Designing a minibinder against a Hypocreales PPPDE domain protein

A leucine on a glycine-rich loop is the most distinctive residue of this site on the target, a PPPDE domain-containing protein from Hypocreales. The binder is a helical protein of 83 residues. All structures and outcomes here come from a prediction model, so they are plausible estimates and not measurements.

Target sequence: MPGETKYKIYVAVHKGDPVDFSKFRHTGLWCVPEDGSSHYYFHVKGLTGAFAFERRKNFDPTTSRTFAKKVRVGKTRHPLTSSELSRQMESVDVLNYDAEFNCQQWVDFALRTLYHAGYLTGEQYDTGLNGMIDATMEAEDEMLA

Starting binder: MRSREEAIEIIREFFKNNELTKEFLEKVKEKIKDMSQSRKERVLEFLIQLRQYPELVDTQLEIISERDPELLKDVAEIVKELQ

Folding the sequences together gives this model.
């Protein structure tokens, strides 16, 4: 099927700098196509109340100075185009009116969106979410008491 | 006593001219110790995330000046006093 491929899905987790707090560890969704075509990094960036969605074509988050680890979610159940993948990610709400919303919750919603659309199983969603939580809890510094 | 525009400029100049170090953040923690837990977290988030996204500083400052002008004012006073 032209232009369609399965994607290996990872959650990329980044350390904080100059301090590394679990709540503020940055996360994004890294989608790597099996067919060797363009890969994509999806995330929201900014502050609480002012997050902005961004898609980065051919950005490898493992090259970031602050990269901590990648959490393997798994391979999409069905092939899809990069356009359909992007449409799915662009549909994920960016809840700037919610003081509890952050980049980690955006990734949870993005994984849930792919699960809901049939591209991930419930087990893959659980693995990705729990893996992200565990990876953020590896943060080296304690925030406030 | 600071206007919104003055606070924005103070913060912009801070990120332009200074490094946000772990030592500076320890001074911030001491200065904000009497704030509520949620307010402390907002101040720290503000500093850490603006450092992470320098290309967004102007946009973020504008949004926060409308949504939480007291946070903007608090952060401006903190960075002015401690740098």
């Amino acid at each position: 099927m032209p232009g369609e491929t399965k994607y290996k899905i990872y959650v990329a987790v980044h350390k904080g700098d100059p301090v590394d707090f679990s709540k503020f560890r940055h996360t994004g969704l890294w989608c790597v196509p099996e067919d060797g075509s363009s890969h994509y990094y999806f995330h929201v960036k900014g502050l609480t109340g002012a997050f902005a969605f961004e898609r980065r074509k051919n950005f490898d988050p493992t090259t970031s100075r602050t990269f901590a680890k990648k959490v393997r979610v798994g391979k999409t159940r069905h092939p899809l185009t990069s356009s359909e993948l992007s449409r799915q990610m662009e549909s994920v709400d960016v809840l700037n009116y919610d003081a509890e919303f952050n980049c980690q919750q955006w990734v949870d919603f993005a994984l849930r969106t792919l699960y809901h659309a049939g591209y991930l199983t419930g087990e893959q969603y659980d693995t990705g979410l729990n893996g992200m939580i565990d990876a953020t809890m590896e943060a080296e510094d304690e925030m406030l008491a | 006593m600071r206007s919104r525009e003055e606070a924005i400029e103070i913060i912009r100049e801070f990120f332009k001219n200074n490094e946000l170090t772990k030592e500076f953040l320890e001074k911030v923690k001491e200065k904000i110790k009497d704030m509520s837990q949620s307010r402390k977290e907002r101040v720290l988030e503000f500093l850490i995330q603006l450092r992470q996204y320098p290309e967004l500083v102007d946009t973020q400052l504008e949004i926060i000046s409308e949504r939480d002008p007291e946070l903007l004012k608090d952060v401006a006073e903190i960075v002015k006093e401690l740098q």

At the start, the binder's Phe46, Gln49, Leu50, Gln60 and Ile64 surround that leucine, the target's Leu47. Binder helix 3 also meets the target's Val19, Phe21 and Phe24, while helix 4 follows the target's loop from Gly46 to Ala50. Every mutation is in the binder. Each variant is built on and compared with the reference, the best design so far, which at first is the starting binder.

Arg42Asp, in helix 3, gives a predicted loss. The arginine lies against the target's Thr48, whereas aspartate makes no lasting contact, probably because it is too short. The salt bridge from binder Lys22 to target Asp141 also disappears.

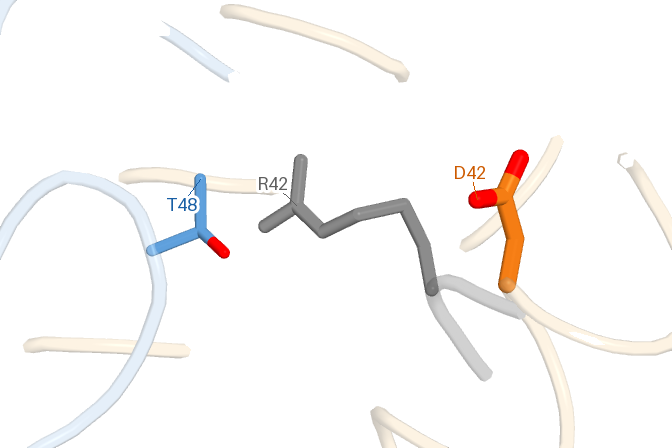
Arg42Asp beside target Thr48, with the old side chain in gray, the new one in orange and target residues in blue. Throughout, dashed lines are the polar contacts of just the one model drawn; the text counts only contacts that most of the models share.

Gln60Lys and Ile63Ala, made together in helix 4, leave the modelled interaction much weaker. In the reference, Gln60 rests on the target's Gly46, Leu47 and Ala50 and hydrogen-bonds to the backbone of the last two, while Ile63 covers Ala50. The variant cannot be placed reliably on the target. Lysine lacks glutamine's ability to both donate and accept hydrogen bonds, and alanine offers less nonpolar surface, so either could be responsible.

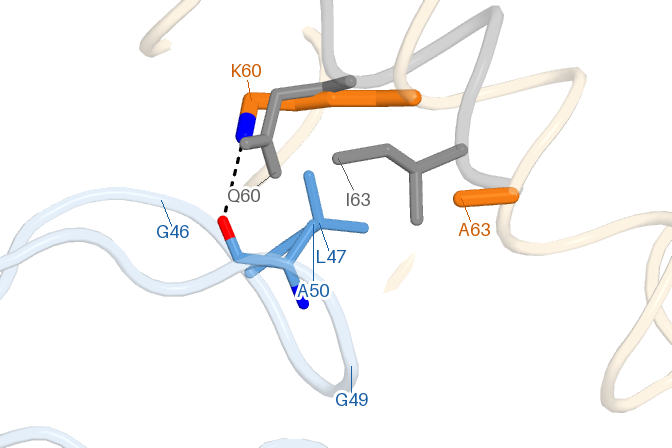
Gln60Lys and Ile63Ala near target Gly46, Leu47, Gly49 and Ala50.

With Glu45Pro in helix 3, the modelled interaction weakens. Glutamate touches the target's Phe24 and hydrogen-bonds to both the side chain and the backbone of target Thr48. Proline meets target Phe21 and Phe24 but gives up those bonds, and it may also distort the helix. The binder settles differently, with its Lys22 and Leu25 leaving target Val19.

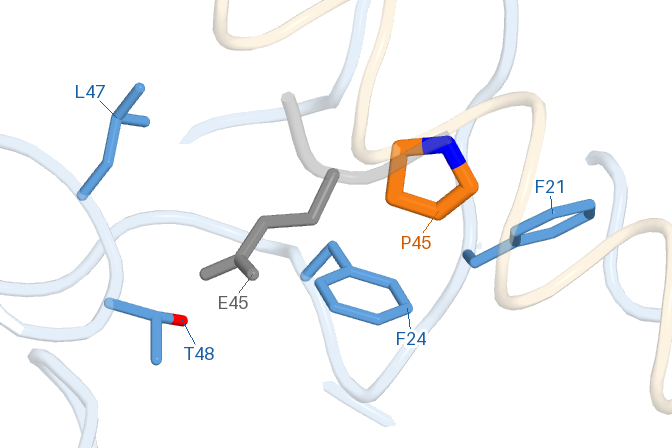
Glu45Pro among target Phe21, Phe24, Leu47 and Thr48.

Pairing Lys22Glu in helix 2 with Arg67Met in helix 4 brings a large predicted loss. Lys22 normally touches the target's Val19 and forms a salt bridge with its Asp141, and Arg67 hydrogen-bonds to the backbone of target Gly49 and Asn96. No dependable binding position emerges for the variant. Glutamate would put like charges together and methionine's side chain cannot donate hydrogen bonds, but the two effects cannot be separated.

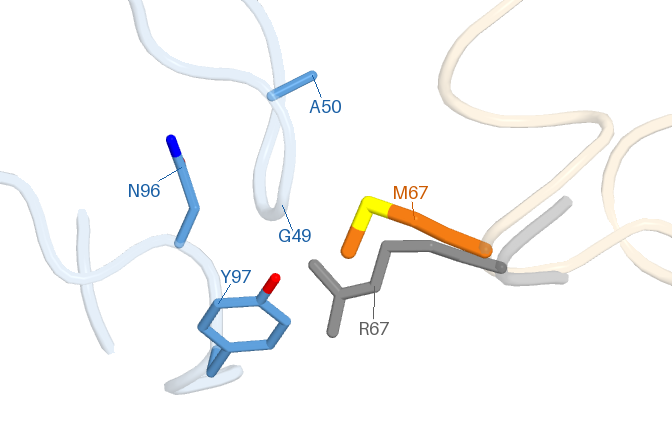
Arg67Met near target Gly49, Ala50, Asn96 and Tyr97, with the variant overlaid on the reference's pose.

Gln37Tyr, in helix 3, is a predicted loss. Glutamine sits against the target's Leu144, and with tyrosine the binder's placement becomes uncertain. The ring may be too bulky here, though the contacts do not establish a cause.

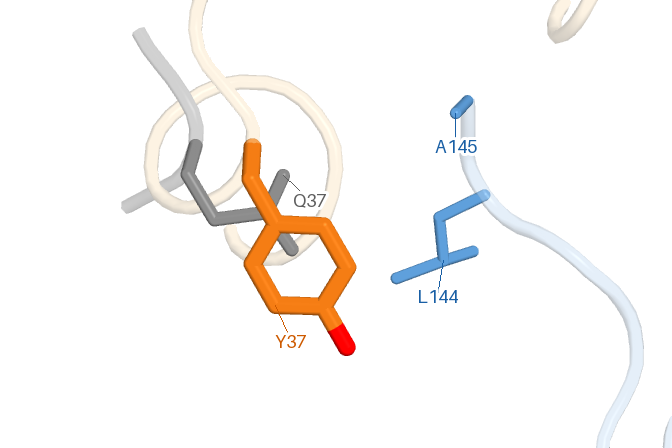
Gln37Tyr next to target Leu144 and Ala145.

Tyr53Arg, in the loop between helices 3 and 4, makes the modelled interaction far weaker. Tyrosine hydrogen-bonds to the target's His26 and lies against its Lys45 and Gly46. With arginine, the model finds no convincing arrangement of the complex. Removing the ring and bringing a positive charge close to target Lys45 may both hurt.

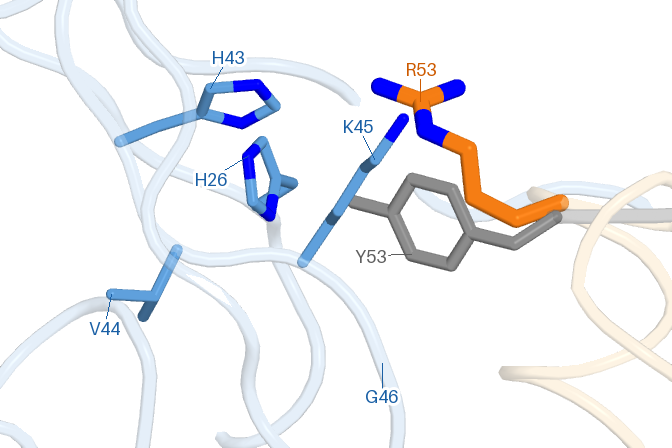
Tyr53Arg near target His26, His43, Lys45 and Gly46, with the variant overlaid on the reference's pose.

Tyr53Glu, at the same position, results in a predicted loss. Glutamate forms a salt bridge with the target's Lys45 but loses the tyrosine's contacts with His26 and Gly46, and binder Ile48 comes away from target Phe24. A complementary charge seems easier to accommodate than arginine, yet a poor substitute for a ring.

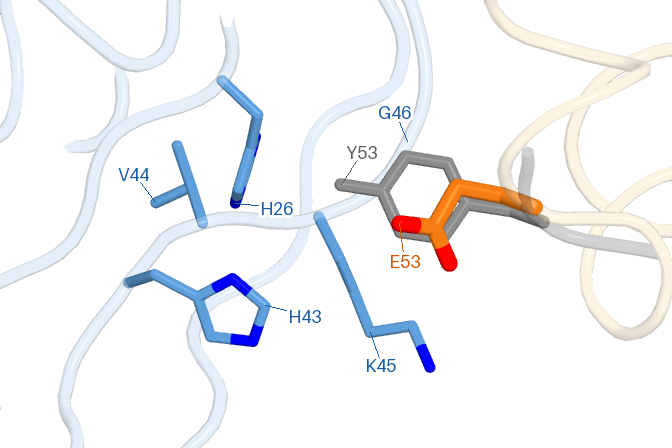
Tyr53Glu near target His26, His43, Lys45 and Gly46.

Arg51Lys, in helix 3, produces a predicted gain. Arginine makes a salt bridge with the target's Asp17. Lysine keeps that bridge and also nestles against Asp17 and the neighbouring Pro18, so its slimmer chain appears to fit this target loop more closely. This variant becomes the reference.

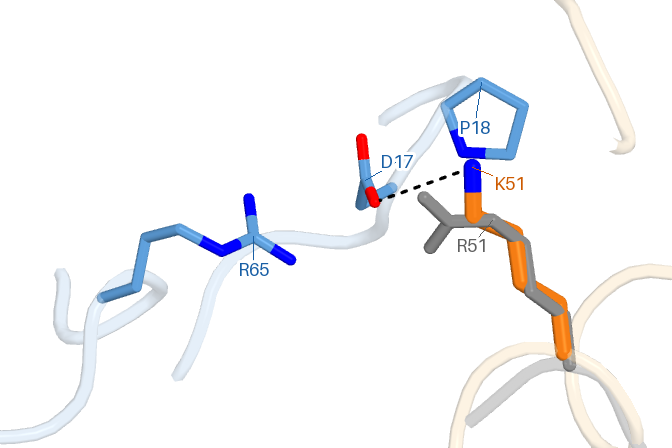
Arg51Lys beside target Asp17, Pro18 and Arg65.

Tyr53Phe in the loop and Arg67Lys in helix 4 together strengthen the modelled interaction. Phenylalanine gives up the hydrogen bond to the target's His26 but stays against its Lys45 and adds Gly46, which tyrosine does not touch in the current reference. Binder Gln52 now reaches His26. Lys67 preserves the arginine's bonds to the backbone of target Gly49 and Asn96. The tyrosine hydroxyl thus looks dispensable, although neither mutation can be credited alone. Both are carried forward.

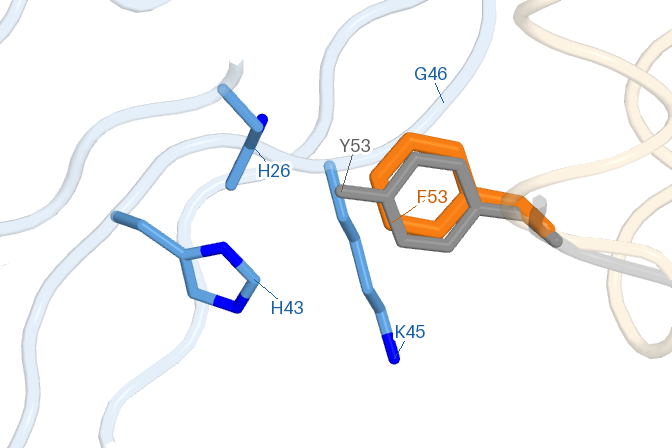
Tyr53Phe beside target His26, His43, Lys45 and Gly46.

Phe46His, in helix 3, causes a large predicted loss. Both rings touch the target's Leu47, but binder Gln49 loses its hydrogen bonds to target Thr48, and binder Phe53 leaves target Gly46. In this background, a more polar ring beside the leucine may unsettle the neighbouring contacts.

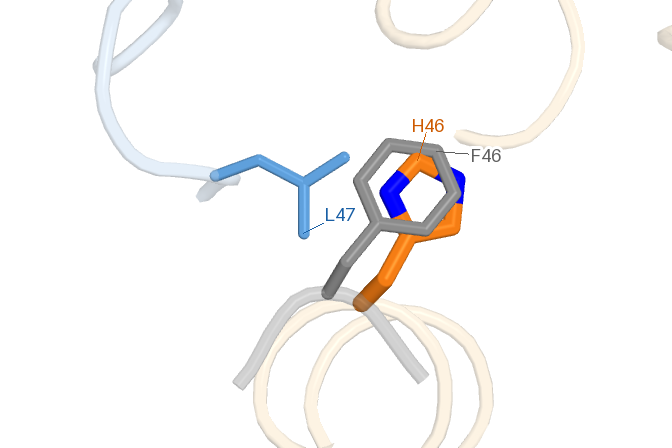
Phe46His against target Leu47.

The modelled interaction also falls sharply with Phe53Lys. Phenylalanine covers the target's Lys45 and Gly46, while the lysine variant has no well-defined position on the target. As with arginine, a likely reason is that a positive chain replaces a ring next to the target's own lysine.

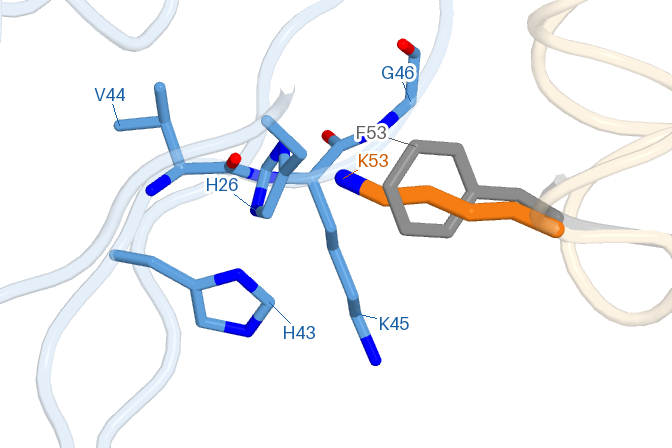
Phe53Lys near target His26, His43, Lys45 and Gly46, with the variant overlaid on the reference's pose.

For Gln60Tyr in helix 4, the result is a predicted loss. Tyrosine still touches the target's Gly46, Leu47 and Ala50, but its hydrogen bonds go to the backbone of Lys45 and Gly46 instead of Leu47 and Ala50. Binder Arg42 and Gln49 lose their bonds to target Thr48, although binder Glu45 gains one. The compact glutamine amide probably matches this loop better than a bulky ring does.

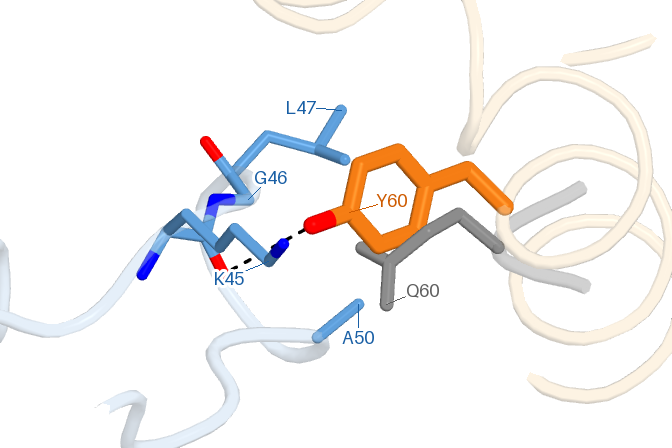
Gln60Tyr beside target Lys45, Gly46, Leu47 and Ala50.

Phe53Trp makes the modelled interaction stronger. Tryptophan keeps the phenylalanine's contacts with the target's Lys45 and Gly46 and extends to its His26 and His43, while binder Gln52 no longer touches His26. The broader ring system seems to cover this strand surface more fully. The tryptophan variant is the new reference.

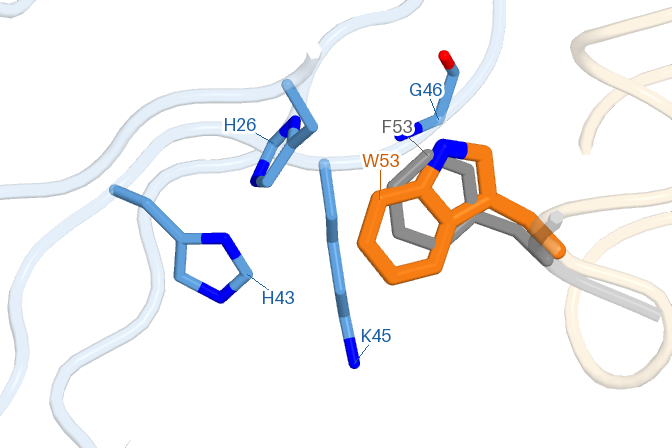
Phe53Trp against target His26, His43, Lys45 and Gly46.

Phe46His, tried again with Trp53 in place, leaves predicted binding about the same. Histidine only grazes the target's Leu47, against which phenylalanine rests. Binder Ile64 picks up target Gly49, and binder Lys51 loses target Pro18. Tryptophan may steady the interface enough to tolerate a mutation that was costly before, though the contacts do not show how. The reference keeps Phe46.

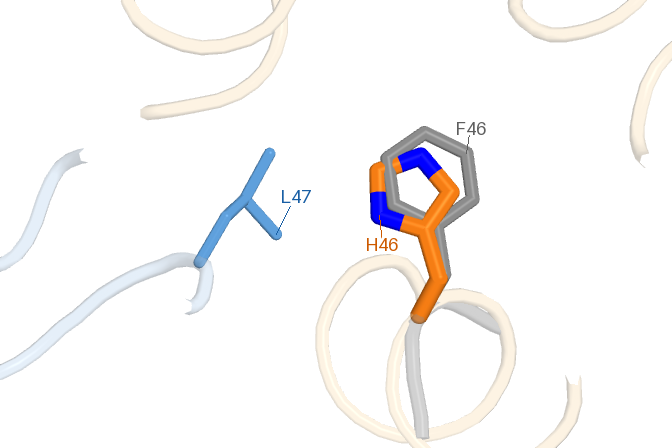
Phe46His near target Leu47 in the Trp53 background.

A predicted loss follows Lys51Ala in helix 3. Alanine keeps neither the salt bridge to the target's Asp17 nor the contact with its Pro18, and binder Leu25 also separates from Pro18. The position appears to need reach, charge or both.

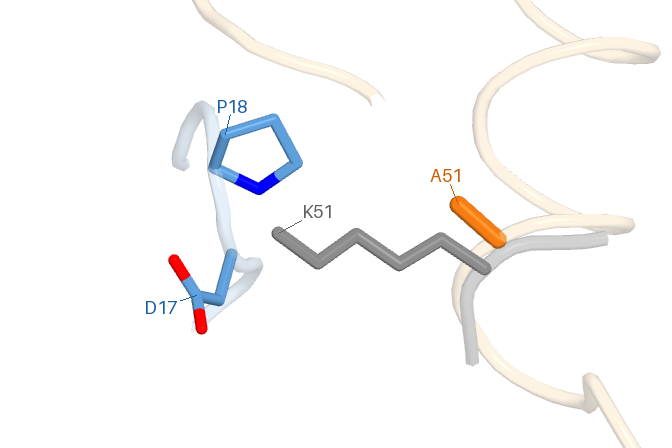
Lys51Ala near target Asp17 and Pro18.

Lys51Leu weakens the modelled interaction greatly. Leucine makes no persistent contact in place of the lysine's with target Asp17 and Pro18. The binder moves, losing the salt bridge from its Glu41 to target Lys23 and the hydrogen bond from its Arg42 to target Thr48. Nonpolar bulk apparently cannot replace the positive charge, and its branched shape may be an added burden.

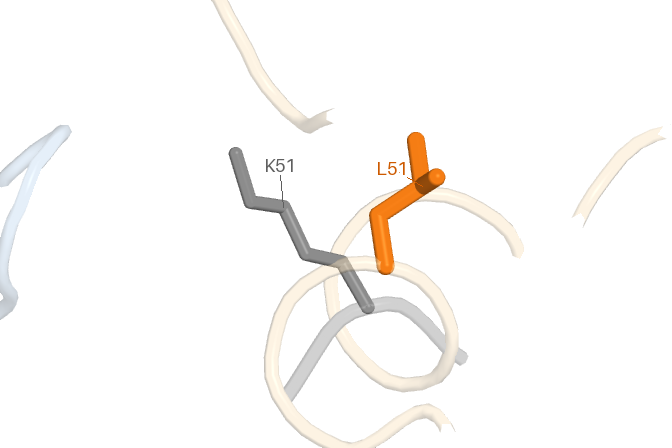
Lys51Leu, with the reference binder overlaid on the variant's pose and no target residue near enough to be drawn.

Lys67Trp, in helix 4, leads to a large predicted loss. Lysine hydrogen-bonds to the backbone of the target's Gly49 and Asn96, while tryptophan merely brushes its Thr48, Asn96 and Ala99. Binder Arg42 loses its bond to target Thr48, and binder Ile48 leaves target Phe24. A rigid ring presumably cannot reach the backbone carbonyls as a flexible, charged donor can.

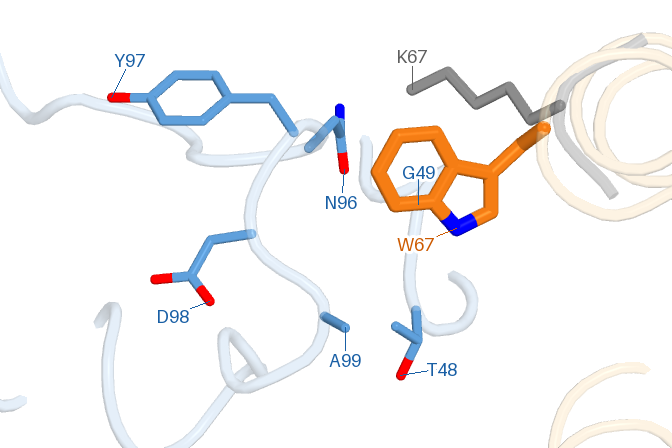
Lys67Trp near target Thr48, Gly49, Asn96 and Ala99.

Leu44Ile with Phe46Met, both in helix 3, makes no real difference to predicted binding. Position 44 trades the target's Met143 for its Phe21, and methionine takes over the phenylalanine's contact with target Leu47. Binder Gln49 gains target Gly46 as binder Ile48 loses target Phe24. These nonpolar swaps seem tolerated as a pair, but neither is kept.

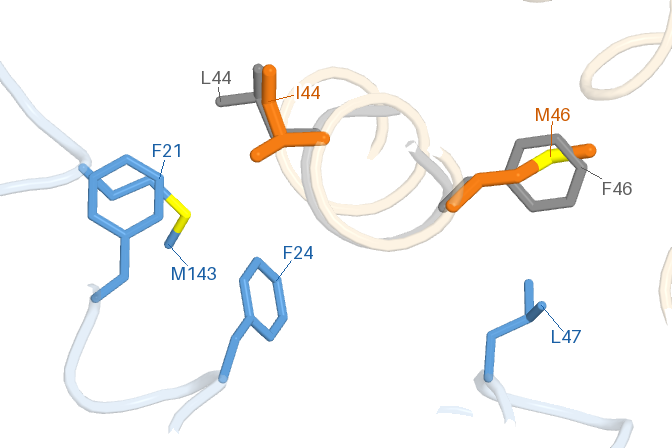
Leu44Ile and Phe46Met among target Phe21, Phe24, Leu47 and Met143.

The best design overall carries Arg51Lys, Tyr53Trp and Arg67Lys. It shows a large predicted gain over the starting binder, and its interface is modelled with confidence.

Final binder: MRSREEAIEIIREFFKNNELTKEFLEKVKEKIKDMSQSRKERVLEFLIQLKQWPELVDTQLEIISEKDPELLKDVAEIVKELQ

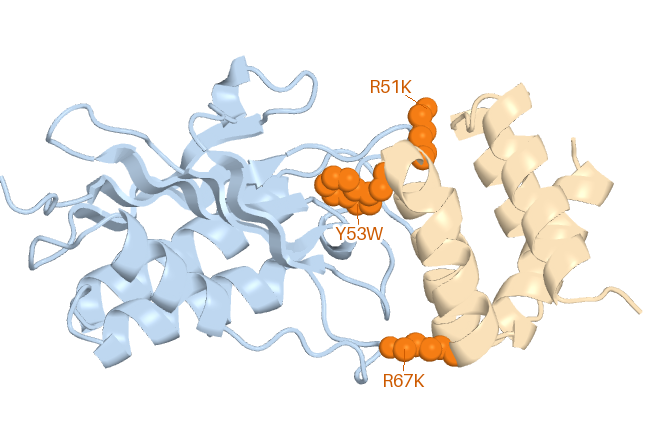
The final complex, with the target in pale blue, the binder in pale orange and the side chains that differ from the start as orange spheres.

For this target, the predictions favor a large aromatic residue at binder position 53, ideally tryptophan, spread over the target's His26, His43, Lys45 and Gly46. Position 51 wants a positive side chain facing target Asp17, with lysine ahead of arginine. Position 67 is suited to lysine or arginine, which reach the backbone of target Gly49 and Asn96. Along the target's Leu47 loop, the predictions favor keeping the binder's hydrogen-bonding Gln60, Glu45 and Arg42, and they prefer glutamine to tyrosine at position 37.

The best design also surrounds target Leu47 with nonpolar Phe46, Leu50 and Ile64, and sets Ile48 against target Val19, Phe21 and Phe24. Of these binder positions only 46 is varied, and its tolerance depends on the rest of the design. The changes predicted to weaken binding, and so best avoided, are a charge at binder position 53 (especially a positive one), alanine or leucine at 51, bulky rings at 60 or 67, proline at 45 and aspartate at 42.